# Shaping a nanobody against a sigma 54 modulation protein

The target is the sigma 54 modulation protein / S30EA ribosomal protein from Actinomycetes, or possibly one domain of it. The site spans two helices and a nearby loop, combining exposed leucines with acidic and polar side chains.

Target sequence: MKVIINTGHNIPLSEDSIAEMELLVESTLEHFAARLTRVEVHLTDGSAGRSTGDDIRCRLEARPEGLNPEFVSDDASTVDAAVSGALQKLTHVLDTTFGRRDDKHRGGN

Starting nanobody (VHH): QVKLQQSGGGLVQPGGSLRLSCAASESISSIIFNGWYRQAPGNQRELVATILGPGNTNYADSVKGRFTISRDNAKNTVYLQMNNLEPGDTAVYYCNLFFSRSKYILKNYWGQGTQVTVSS

Computed backbone of the complex, before any changes:
């Protein structure tokens, strides 16, 4: 599974924060990693960093091998909260997608 | 900074149980991810269990149905309840914690590791 982090120009993530985010995404999605080709993280900040509202948006695009992409998003006041919320939504979607596939596979047993 | 203090390891017989704890040194109001990992001698570290800030959990196939991750936010502690332990569960177990330091800064902290040994 390849992880791609895309940030808007007004989100000043350091190299260290990008590396930690890649680890967070990889660790969260490890159970699904063999069935995903890539995951793209898209971060935007509607406030340009001047507000404490839920102005950070994380959009995730996950590409399951042989299936249509899955898209989720979440808004929060910090980058990590938006990423974590979107990852939770994505794990639920992938559980359903792959649980249905896994059940068919195991159900033939 | 934030330190993670692990406890609860030790020697146990096959079929036994242990509960690992991983306590943060300070109150953290926005924990986004906790993970438990393990590393046996000569092996790469592997993910065992995860819990997201909102509560979603995931487990390695090798531990599903036997291990349960949980979190007590009032105590700043994450737990790994390990039941029906097998010799193959012998490893050093590590916890980690991701949390928000600021709007744009993601931090990850690791515990010191705790030995779990399953042997008759």
């Amino acid at each position: 599974m390849k992880v791609i982090i895309n940030t808007g120009h007004n989100i000043p993530l350091s190299e260290d924060s990008i590396a930690e985010m890649e680890l967070l995404v990889e660790s969260t999605l490890e159970h699904f990693a063999a069935r995903l080709t890539r995951v793209e993280v898209h971060l935007t900040d509607g406030s340009a960093g001047r507000s404490t509202g839920d102005d950070i948006r994380c959009r995730l695009e996950a590409r399951p091998e042989g299936l249509n992409p899955e898209f989720v998003s979440d808004d929060a006041s910090t980058v990590d909260a938006a990423v974590s919320g979107a990852l939770q939504k994505l794990t639920h979607v992938l559980d359903t997608t792959f649980g249905r596939r896994d059940d068919k596979h195991r159900g033939g047993n | 900074q934030v330190k993670l203090q692990q406890s609860g390891g030790g020697l146990v017989q096959p079929g036994g149980s242990l509960r690992l704890s991983c306590a943060a040194s300070e109150s953290i109001s926005s924990i986004i991810f906790n993970g438990w990992y393990r590393q046996a001698p000569g092996n790469q570290r592997e993910l065992v269990a995860t819990i997201l800030g909102p509560g979603n959990t995931n487990y390695a196939d090798s531990v599903k149905g036997r291990f349960t991750i949980s979190r007590d936010n009032a105590k700043n502690t994450v737990y790994l309840q390990m039941n029906n332990l097998e010799p193959g569960d012998t490893a050093v177990y590590y916890c980690n914690l991701f949390f928000s330091r600021s709007k744009y800064i993601l931090k990850n902290y690791w515990g010191q590791g705790t030995q779990v040994t399953v042997s008759s």

All structures here are computed models, and all outcomes are predictions drawn from them, not measurements. Numbering is sequential along each chain, with no antibody scheme. Each step swaps binder residues in the best design so far, called the baseline, and is compared with it.

## 1. What comes of valine in place of Ile32 and leucine in place of Phe33?

The design ranks lower. In the starting CDR1, Ile32 rests on target Asp80 and Ser84, while Phe33 covers target Leu24, Ser27 and Thr28. Smaller side chains may fill this space poorly, but the variant cannot be placed reliably, so its contacts are unknown.

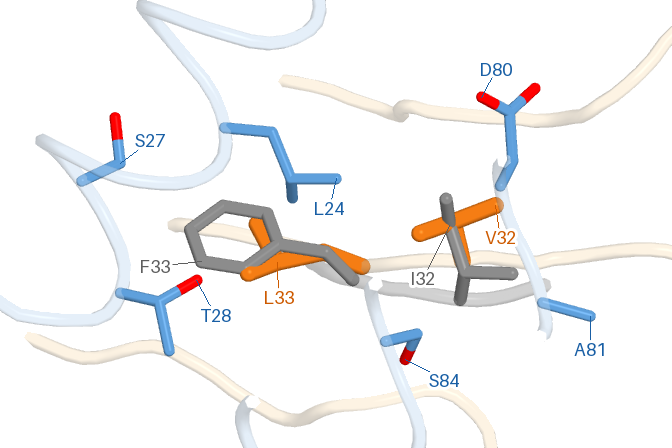
Valine and leucine (orange) in place of Ile32 and Phe33 (gray), with target Leu24, Thr28 and Asp80 (blue). The close-ups each come from a single predicted structure, whose polar contacts are dashed; a bond that most other predictions lack is treated as absent in the text.

## 2. How does isoleucine in place of Leu106 fare?

It ranks higher and becomes the baseline. At this CDR3 position, both isomers touch target Glu20, Met21 and Asp80, so the contacts do not explain the gain. Branching nearer the backbone may steady the loop.

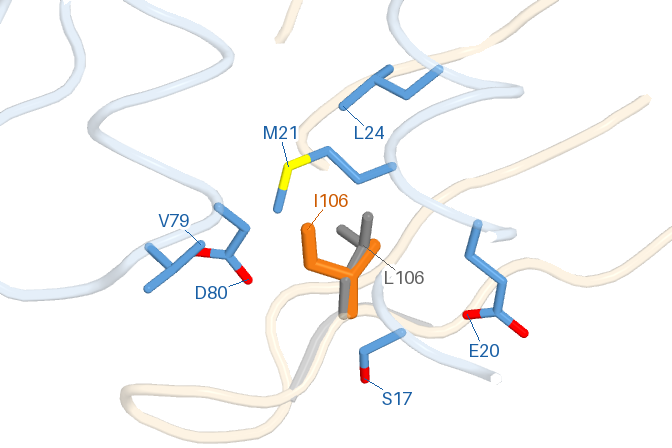
Isoleucine in place of Leu106, with target Glu20, Met21 and Asp80.

## 3. What about tyrosine in place of Ser100?

The calculation strongly disfavors it. Ser100 in CDR3 hydrogen-bonds to target Asp80, whereas the tyrosine variant yields no trustworthy complex. A bulky ring probably cannot fit where the small hydroxyl meets the carboxylate.

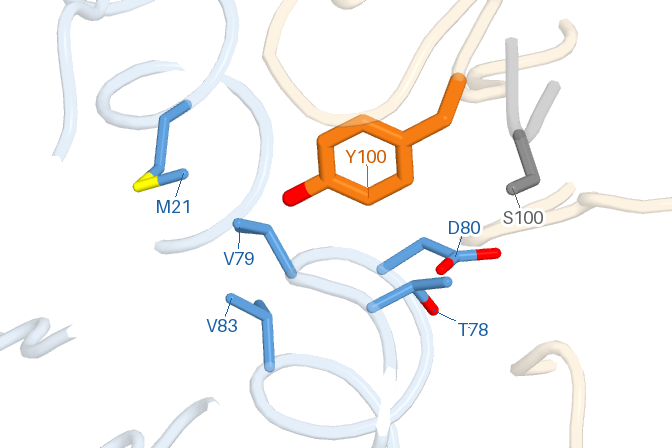
Tyrosine in place of Ser100, with target Met21, Val79 and Asp80.

## 4. What follows from leucine in place of Asn56 and glutamine in place of Lys103?

The pair ranks higher and is kept. In CDR2, Leu56 trades a hydrogen bond to target Thr91 for packing against it, and still touches target Gln88. In CDR3, Gln103 only grazes the surface, giving up lysine's salt bridges to target Asp45 and Asp55. Binder Leu52 and Tyr104 gain packing, which may offset the losses, but neither swap can be credited alone.

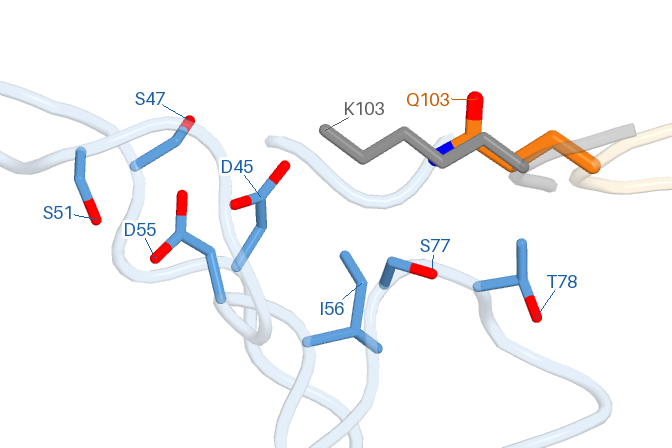
Glutamine in place of Lys103, with target Asp45, Asp55 and Ile56.

## 5. How do tyrosine in place of Leu56 and glycine in place of Ser102 fare?

The calculation favors them, and both carry forward. Tyr56 lies against target Gln88 and Thr91, as leucine does, while CDR3 position 102 has no lasting contact either way. New hydrogen bonds join binder Ser30 to target Asp80 and the binder's Ile106 backbone to target Ser17. The broad ring or a more flexible loop could be responsible.

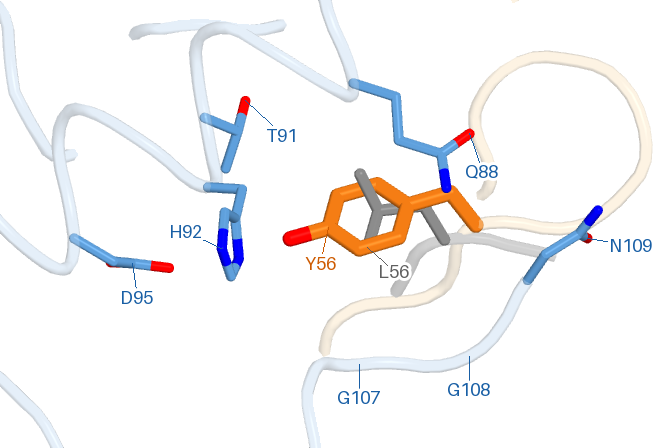
Tyrosine in place of Leu56, with target Gln88, Thr91 and His92.

## 6. What happens with tryptophan in place of Phe33 and threonine in place of Ile105?

This design ranks higher and takes over as the baseline. Trp33 covers the same target residues as phenylalanine: Leu24, Ser27 and Thr28. Position 105 in CDR3 only brushes target Ser17, before and after. The larger ring plausibly covers the helix more fully, though the two effects cannot be separated.

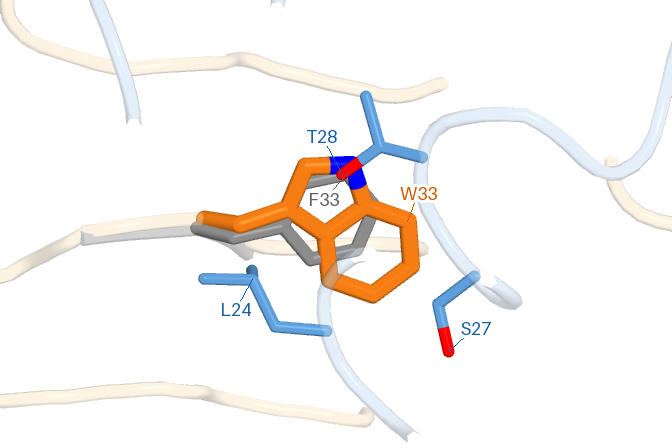
Tryptophan in place of Phe33, with target Leu24, Ser27 and Thr28.

## 7. What about histidine in place of Leu52 and valine in place of Tyr104?

Together they rank far lower. In CDR2, His52 still touches target Leu87 and Gln88 but exchanges packing on target Ser84 for a hydrogen bond to its backbone. In CDR3, Val104 keeps target Leu13 and Val79 but loses Pro12. Reduced nonpolar coverage may outweigh the new hydrogen bonding.

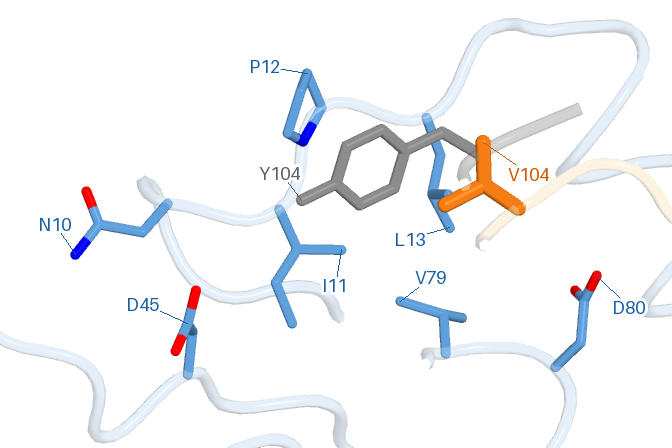
Valine in place of Tyr104, with target Pro12, Leu13 and Val79.

## 8. What comes of tyrosine in place of Trp33 and leucine in place of Ile106?

The result is strongly disfavored. Tyr33 loses target Thr28. Leu106 moves from target Met21 to Leu24 and drops its backbone hydrogen bond to target Ser17. The whole binder shifts, suggesting that one or both positions help to seat it.

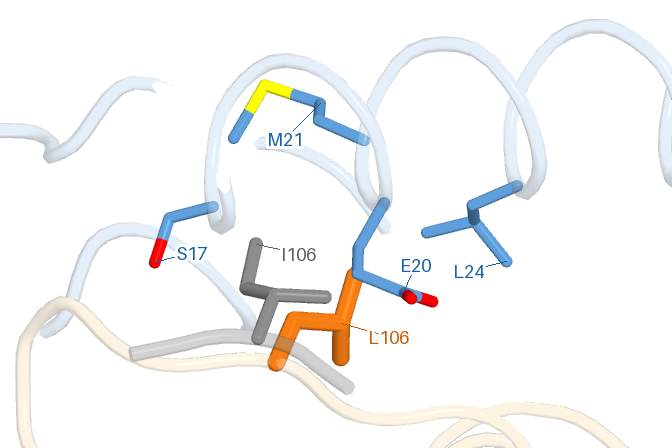
Leucine in place of Ile106, with target Ser17, Glu20, Met21 and Leu24.

## 9. How do serine in place of Tyr56 and tyrosine in place of Phe98 fare?

They rank far below the baseline. Ser56 stays with target Gln88 but no longer reaches Thr91. In CDR3, Phe98 spans target Leu23, Leu24 and Ser27, whereas Tyr98 keeps only Leu24, and the binder moves. An added hydroxyl may suit this leucine patch poorly.

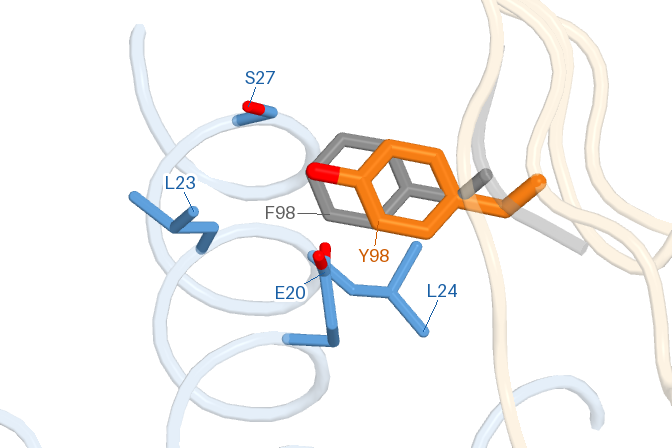
Tyrosine in place of Phe98, with target Leu23, Leu24 and Ser27.

## 10. What follows from tyrosine in place of Ser30 and histidine in place of Gln103?

The design ranks lower. In CDR1, Tyr30 turns a glancing touch on target Asp80 into packing on Asp80, Ala81 and Ser84. His103 loses a faint contact with target Val79, and binder Leu52 leaves target Ser84. The added contacts may come at the expense of the existing fit.

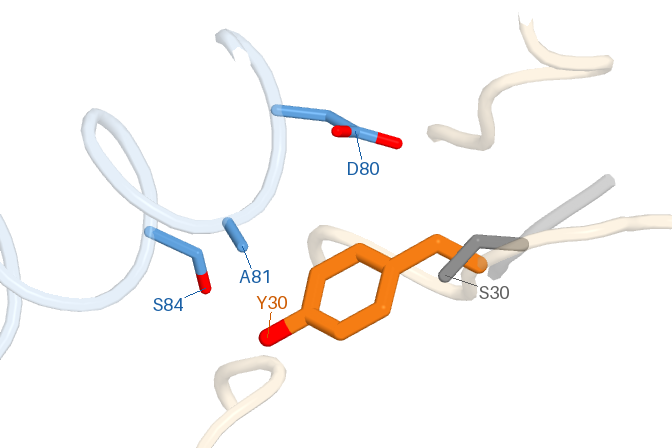
Tyrosine in place of Ser30, with target Asp80, Ala81 and Ser84.

## 11. What does lysine in place of Ile32 do?

This single swap ranks far lower. Ile32 bridges the helices through target Leu24 and Asp80. Lysine lies against target Ala81 and Ser84 instead, forming no salt bridge with Asp80. The position appears to need nonpolar bulk, despite the acid nearby.

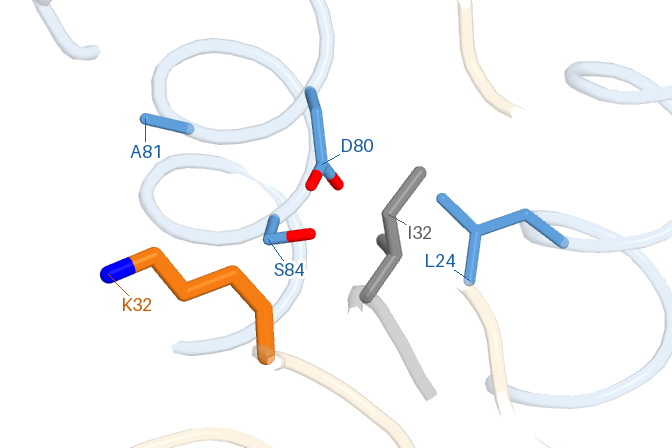
Lysine in place of Ile32, with target Leu24, Asp80, Ala81 and Ser84.

## 12. What happens with glycine in place of Pro54 and tyrosine in place of Phe98?

The calculation strongly disfavors the pair. In CDR2, Gly54 gains a backbone hydrogen bond to target Gln88, where proline has no stable contact. Tyr98 holds target Leu23 and Leu24 but loses Ser27. Its presence in step 9 too casts suspicion on the hydroxyl, although neither step isolates it.

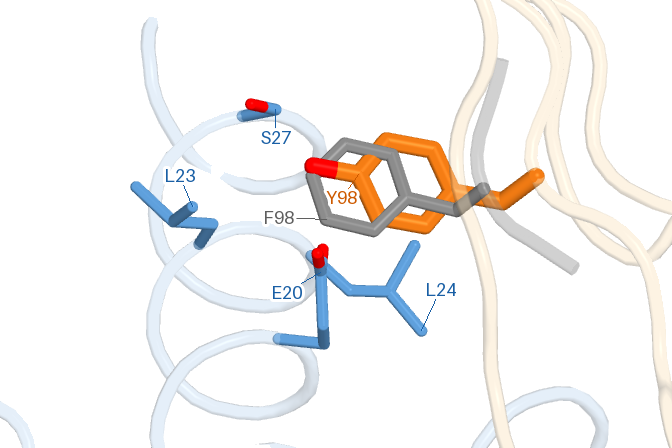
Tyrosine in place of Phe98, with target Glu20, Leu23, Leu24 and Ser27.

## 13. What about isoleucine in place of Leu52 and glycine in place of Phe98?

The variant ranks far lower. In the baseline, Leu52 meets target Ser84, Leu87 and Gln88, and Phe98 covers leucines on the other helix. No dependable arrangement emerges after the swaps. Removing the ring probably leaves a hollow in the interface.

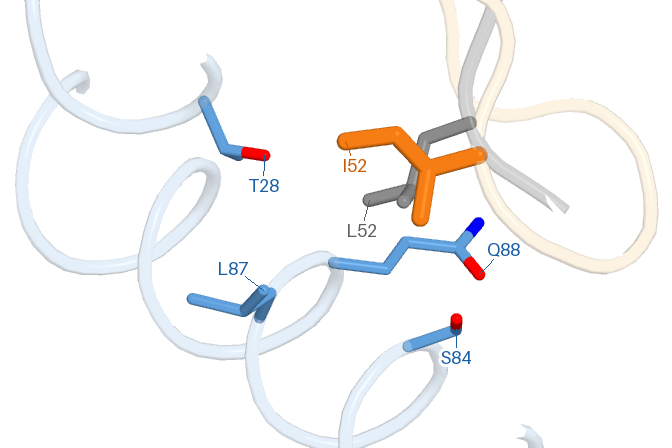
Isoleucine in place of Leu52, with target Ser84, Leu87 and Gln88.

## 14. How do valine in place of Ile32 and serine in place of Asn108 fare?

They are strongly disfavored. Val32 still touches target Leu24 and Asp80, and Ser108 in CDR3 preserves the hydrogen bonding to target Glu20, so their own contacts do not explain it. The cost may be indirect: binder Tyr104 loses target Leu13 and Ser17, and binder Ile106 loses target Met21.

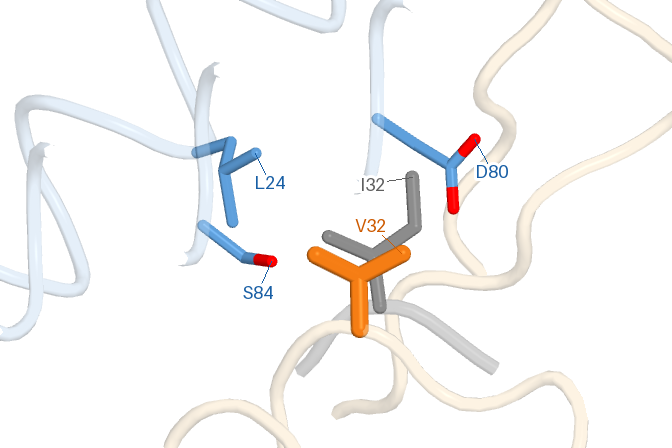
Valine in place of Ile32, with target Leu24, Asp80 and Ser84.

## 15. What comes of isoleucine in place of Leu52 and asparagine in place of Gly53?

This CDR2 pair ranks lower. Ile52 retains target Ser84, Leu87 and Gln88, while Asn53, like glycine, only skims that helix. Farther away, binder Ile106 loses target Ser17 and Met21, hinting that changes in one loop can unsettle another.

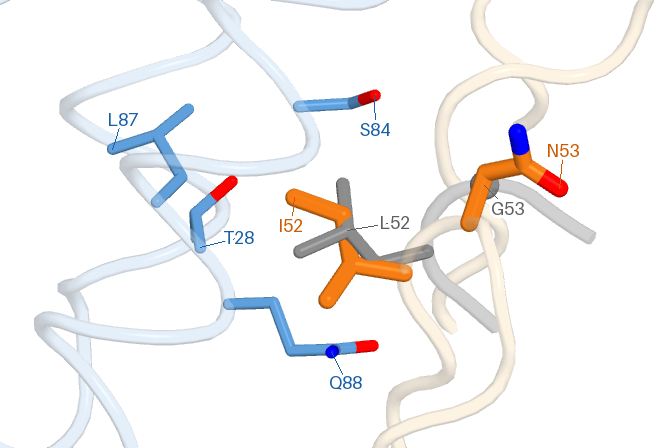
Isoleucine and asparagine in place of Leu52 and Gly53, with target Ser84, Leu87 and Gln88.

## 16. What follows from phenylalanine in place of Leu52 and isoleucine in place of Ser100?

The design ranks far lower. Phe52 reaches target Thr28 but leaves Leu87. Ile100 still touches target Asp80 but has no hydroxyl to bond with it. Covering a carboxylate while removing its partner is likely to be costly.

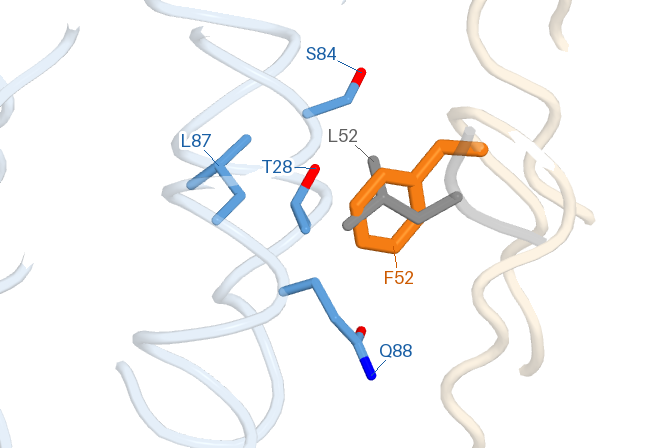
Phenylalanine in place of Leu52, with target Thr28, Ser84 and Leu87.

## 17. What happens with threonine in place of Ile106 and arginine in place of Lys107?

The calculation strongly disfavors this CDR3 pair. Thr106 hydrogen-bonds to target Asp80 but gives up target Ser17, Glu20 and Met21. Position 107 hardly reaches target Glu20 in either form. Lost packing may be the cause, along with repulsion as binder Lys64 nears target Arg100.

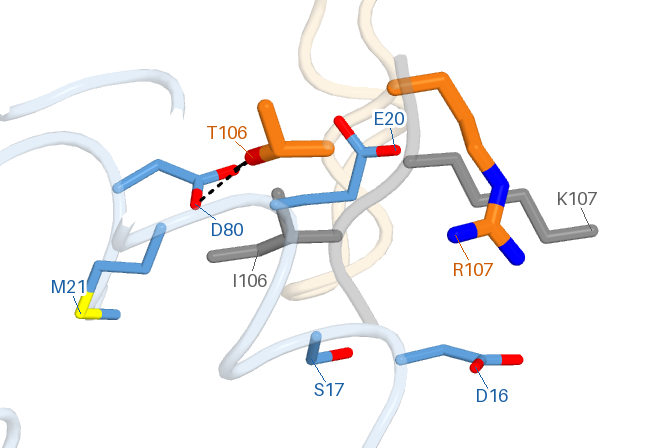
Threonine and arginine in place of Ile106 and Lys107, with target Glu20, Met21 and Asp80.

## 18. What about asparagine in place of Trp33 and serine in place of Gly53?

These rank far below the baseline. Asn33 touches target Leu24 and hydrogen-bonds to Thr28 but loses Ser27. Position 53 stays marginal, brushing target Gln88 instead of Ser84. A small amide seems a poor substitute for the broad indole surface.

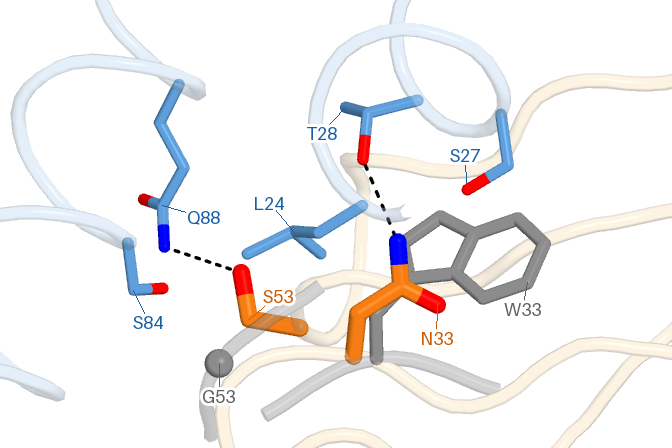
Asparagine and serine in place of Trp33 and Gly53, with target Leu24, Thr28 and Gln88.

## 19. How do aspartate in place of Ser30 and lysine in place of Asn108 fare?

The combination is strongly disfavored. Asp30 loses serine's light touch on target Asp80, perhaps through charge repulsion. Lys108 lies along target Glu20 and Leu23, with no salt bridge to replace asparagine's hydrogen bonds to Glu20, and the binder changes position.

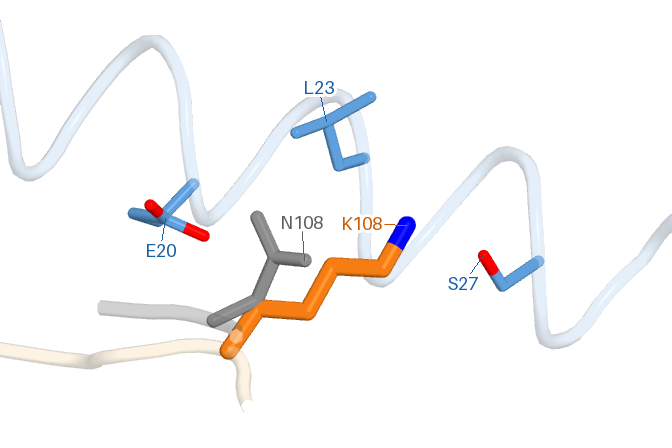
Lysine in place of Asn108, with target Glu20, Leu23 and Ser27.

## The resulting design

The best design is the baseline from step 6, which ranks far higher than the start and has a confidently predicted interface. It carries Trp33, Tyr56, Gly102, Gln103, Thr105 and Ile106.

Final sequence: QVKLQQSGGGLVQPGGSLRLSCAASESISSIIWNGWYRQAPGNQRELVATILGPGYTNYADSVKGRFTISRDNAKNTVYLQMNNLEPGDTAVYYCNLFFSRGQYTIKNYWGQGTQVTVSS

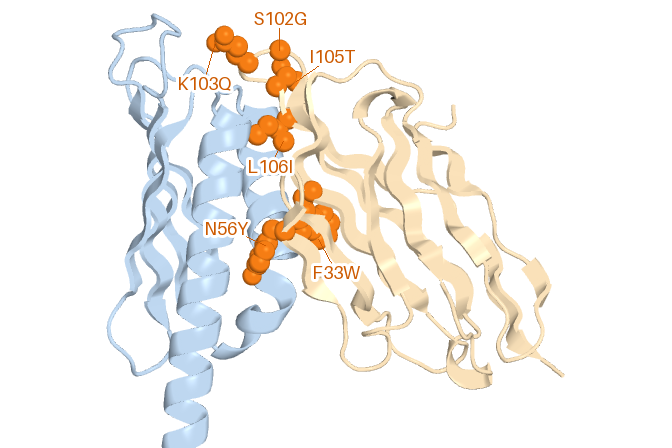
The final complex, with the target pale blue, the binder pale orange and side chains that differ from the start as orange spheres.

## What this target wants from a binder

The predictions favor a nonpolar center with closely matched shapes. Binder Trp33 and Phe98 lay aromatic rings over the target helix from Leu23 to Thr28. Binder Ile32 bridges target Leu24 and Asp80, and binder Leu52 covers target Leu87. At position 106, beside target Glu20 and Met21, isoleucine is favored over leucine, the only gain traced to a single swap.

Around that center, the favored design sets Tyr56 against target Gln88 and Thr91, and Tyr104 against target Pro12, Leu13 and Val79. It meets the target's acids with small, neutral hydrogen-bond donors: binder Ser100 for Asp80 and binder Asn108 for Glu20. The salt bridges of binder Lys103 appear dispensable.

The calculation most clearly disfavors lysine at binder position 32 and tyrosine at 100. Paired swaps also suggest avoiding smaller side chains at 32, 33, 56, 98 and 104, added polarity at 98 and 106, and replacements for Leu52 or Asn108. Across these steps, the predictions generally favor preserving the nonpolar fit over trading it for a new hydrogen bond.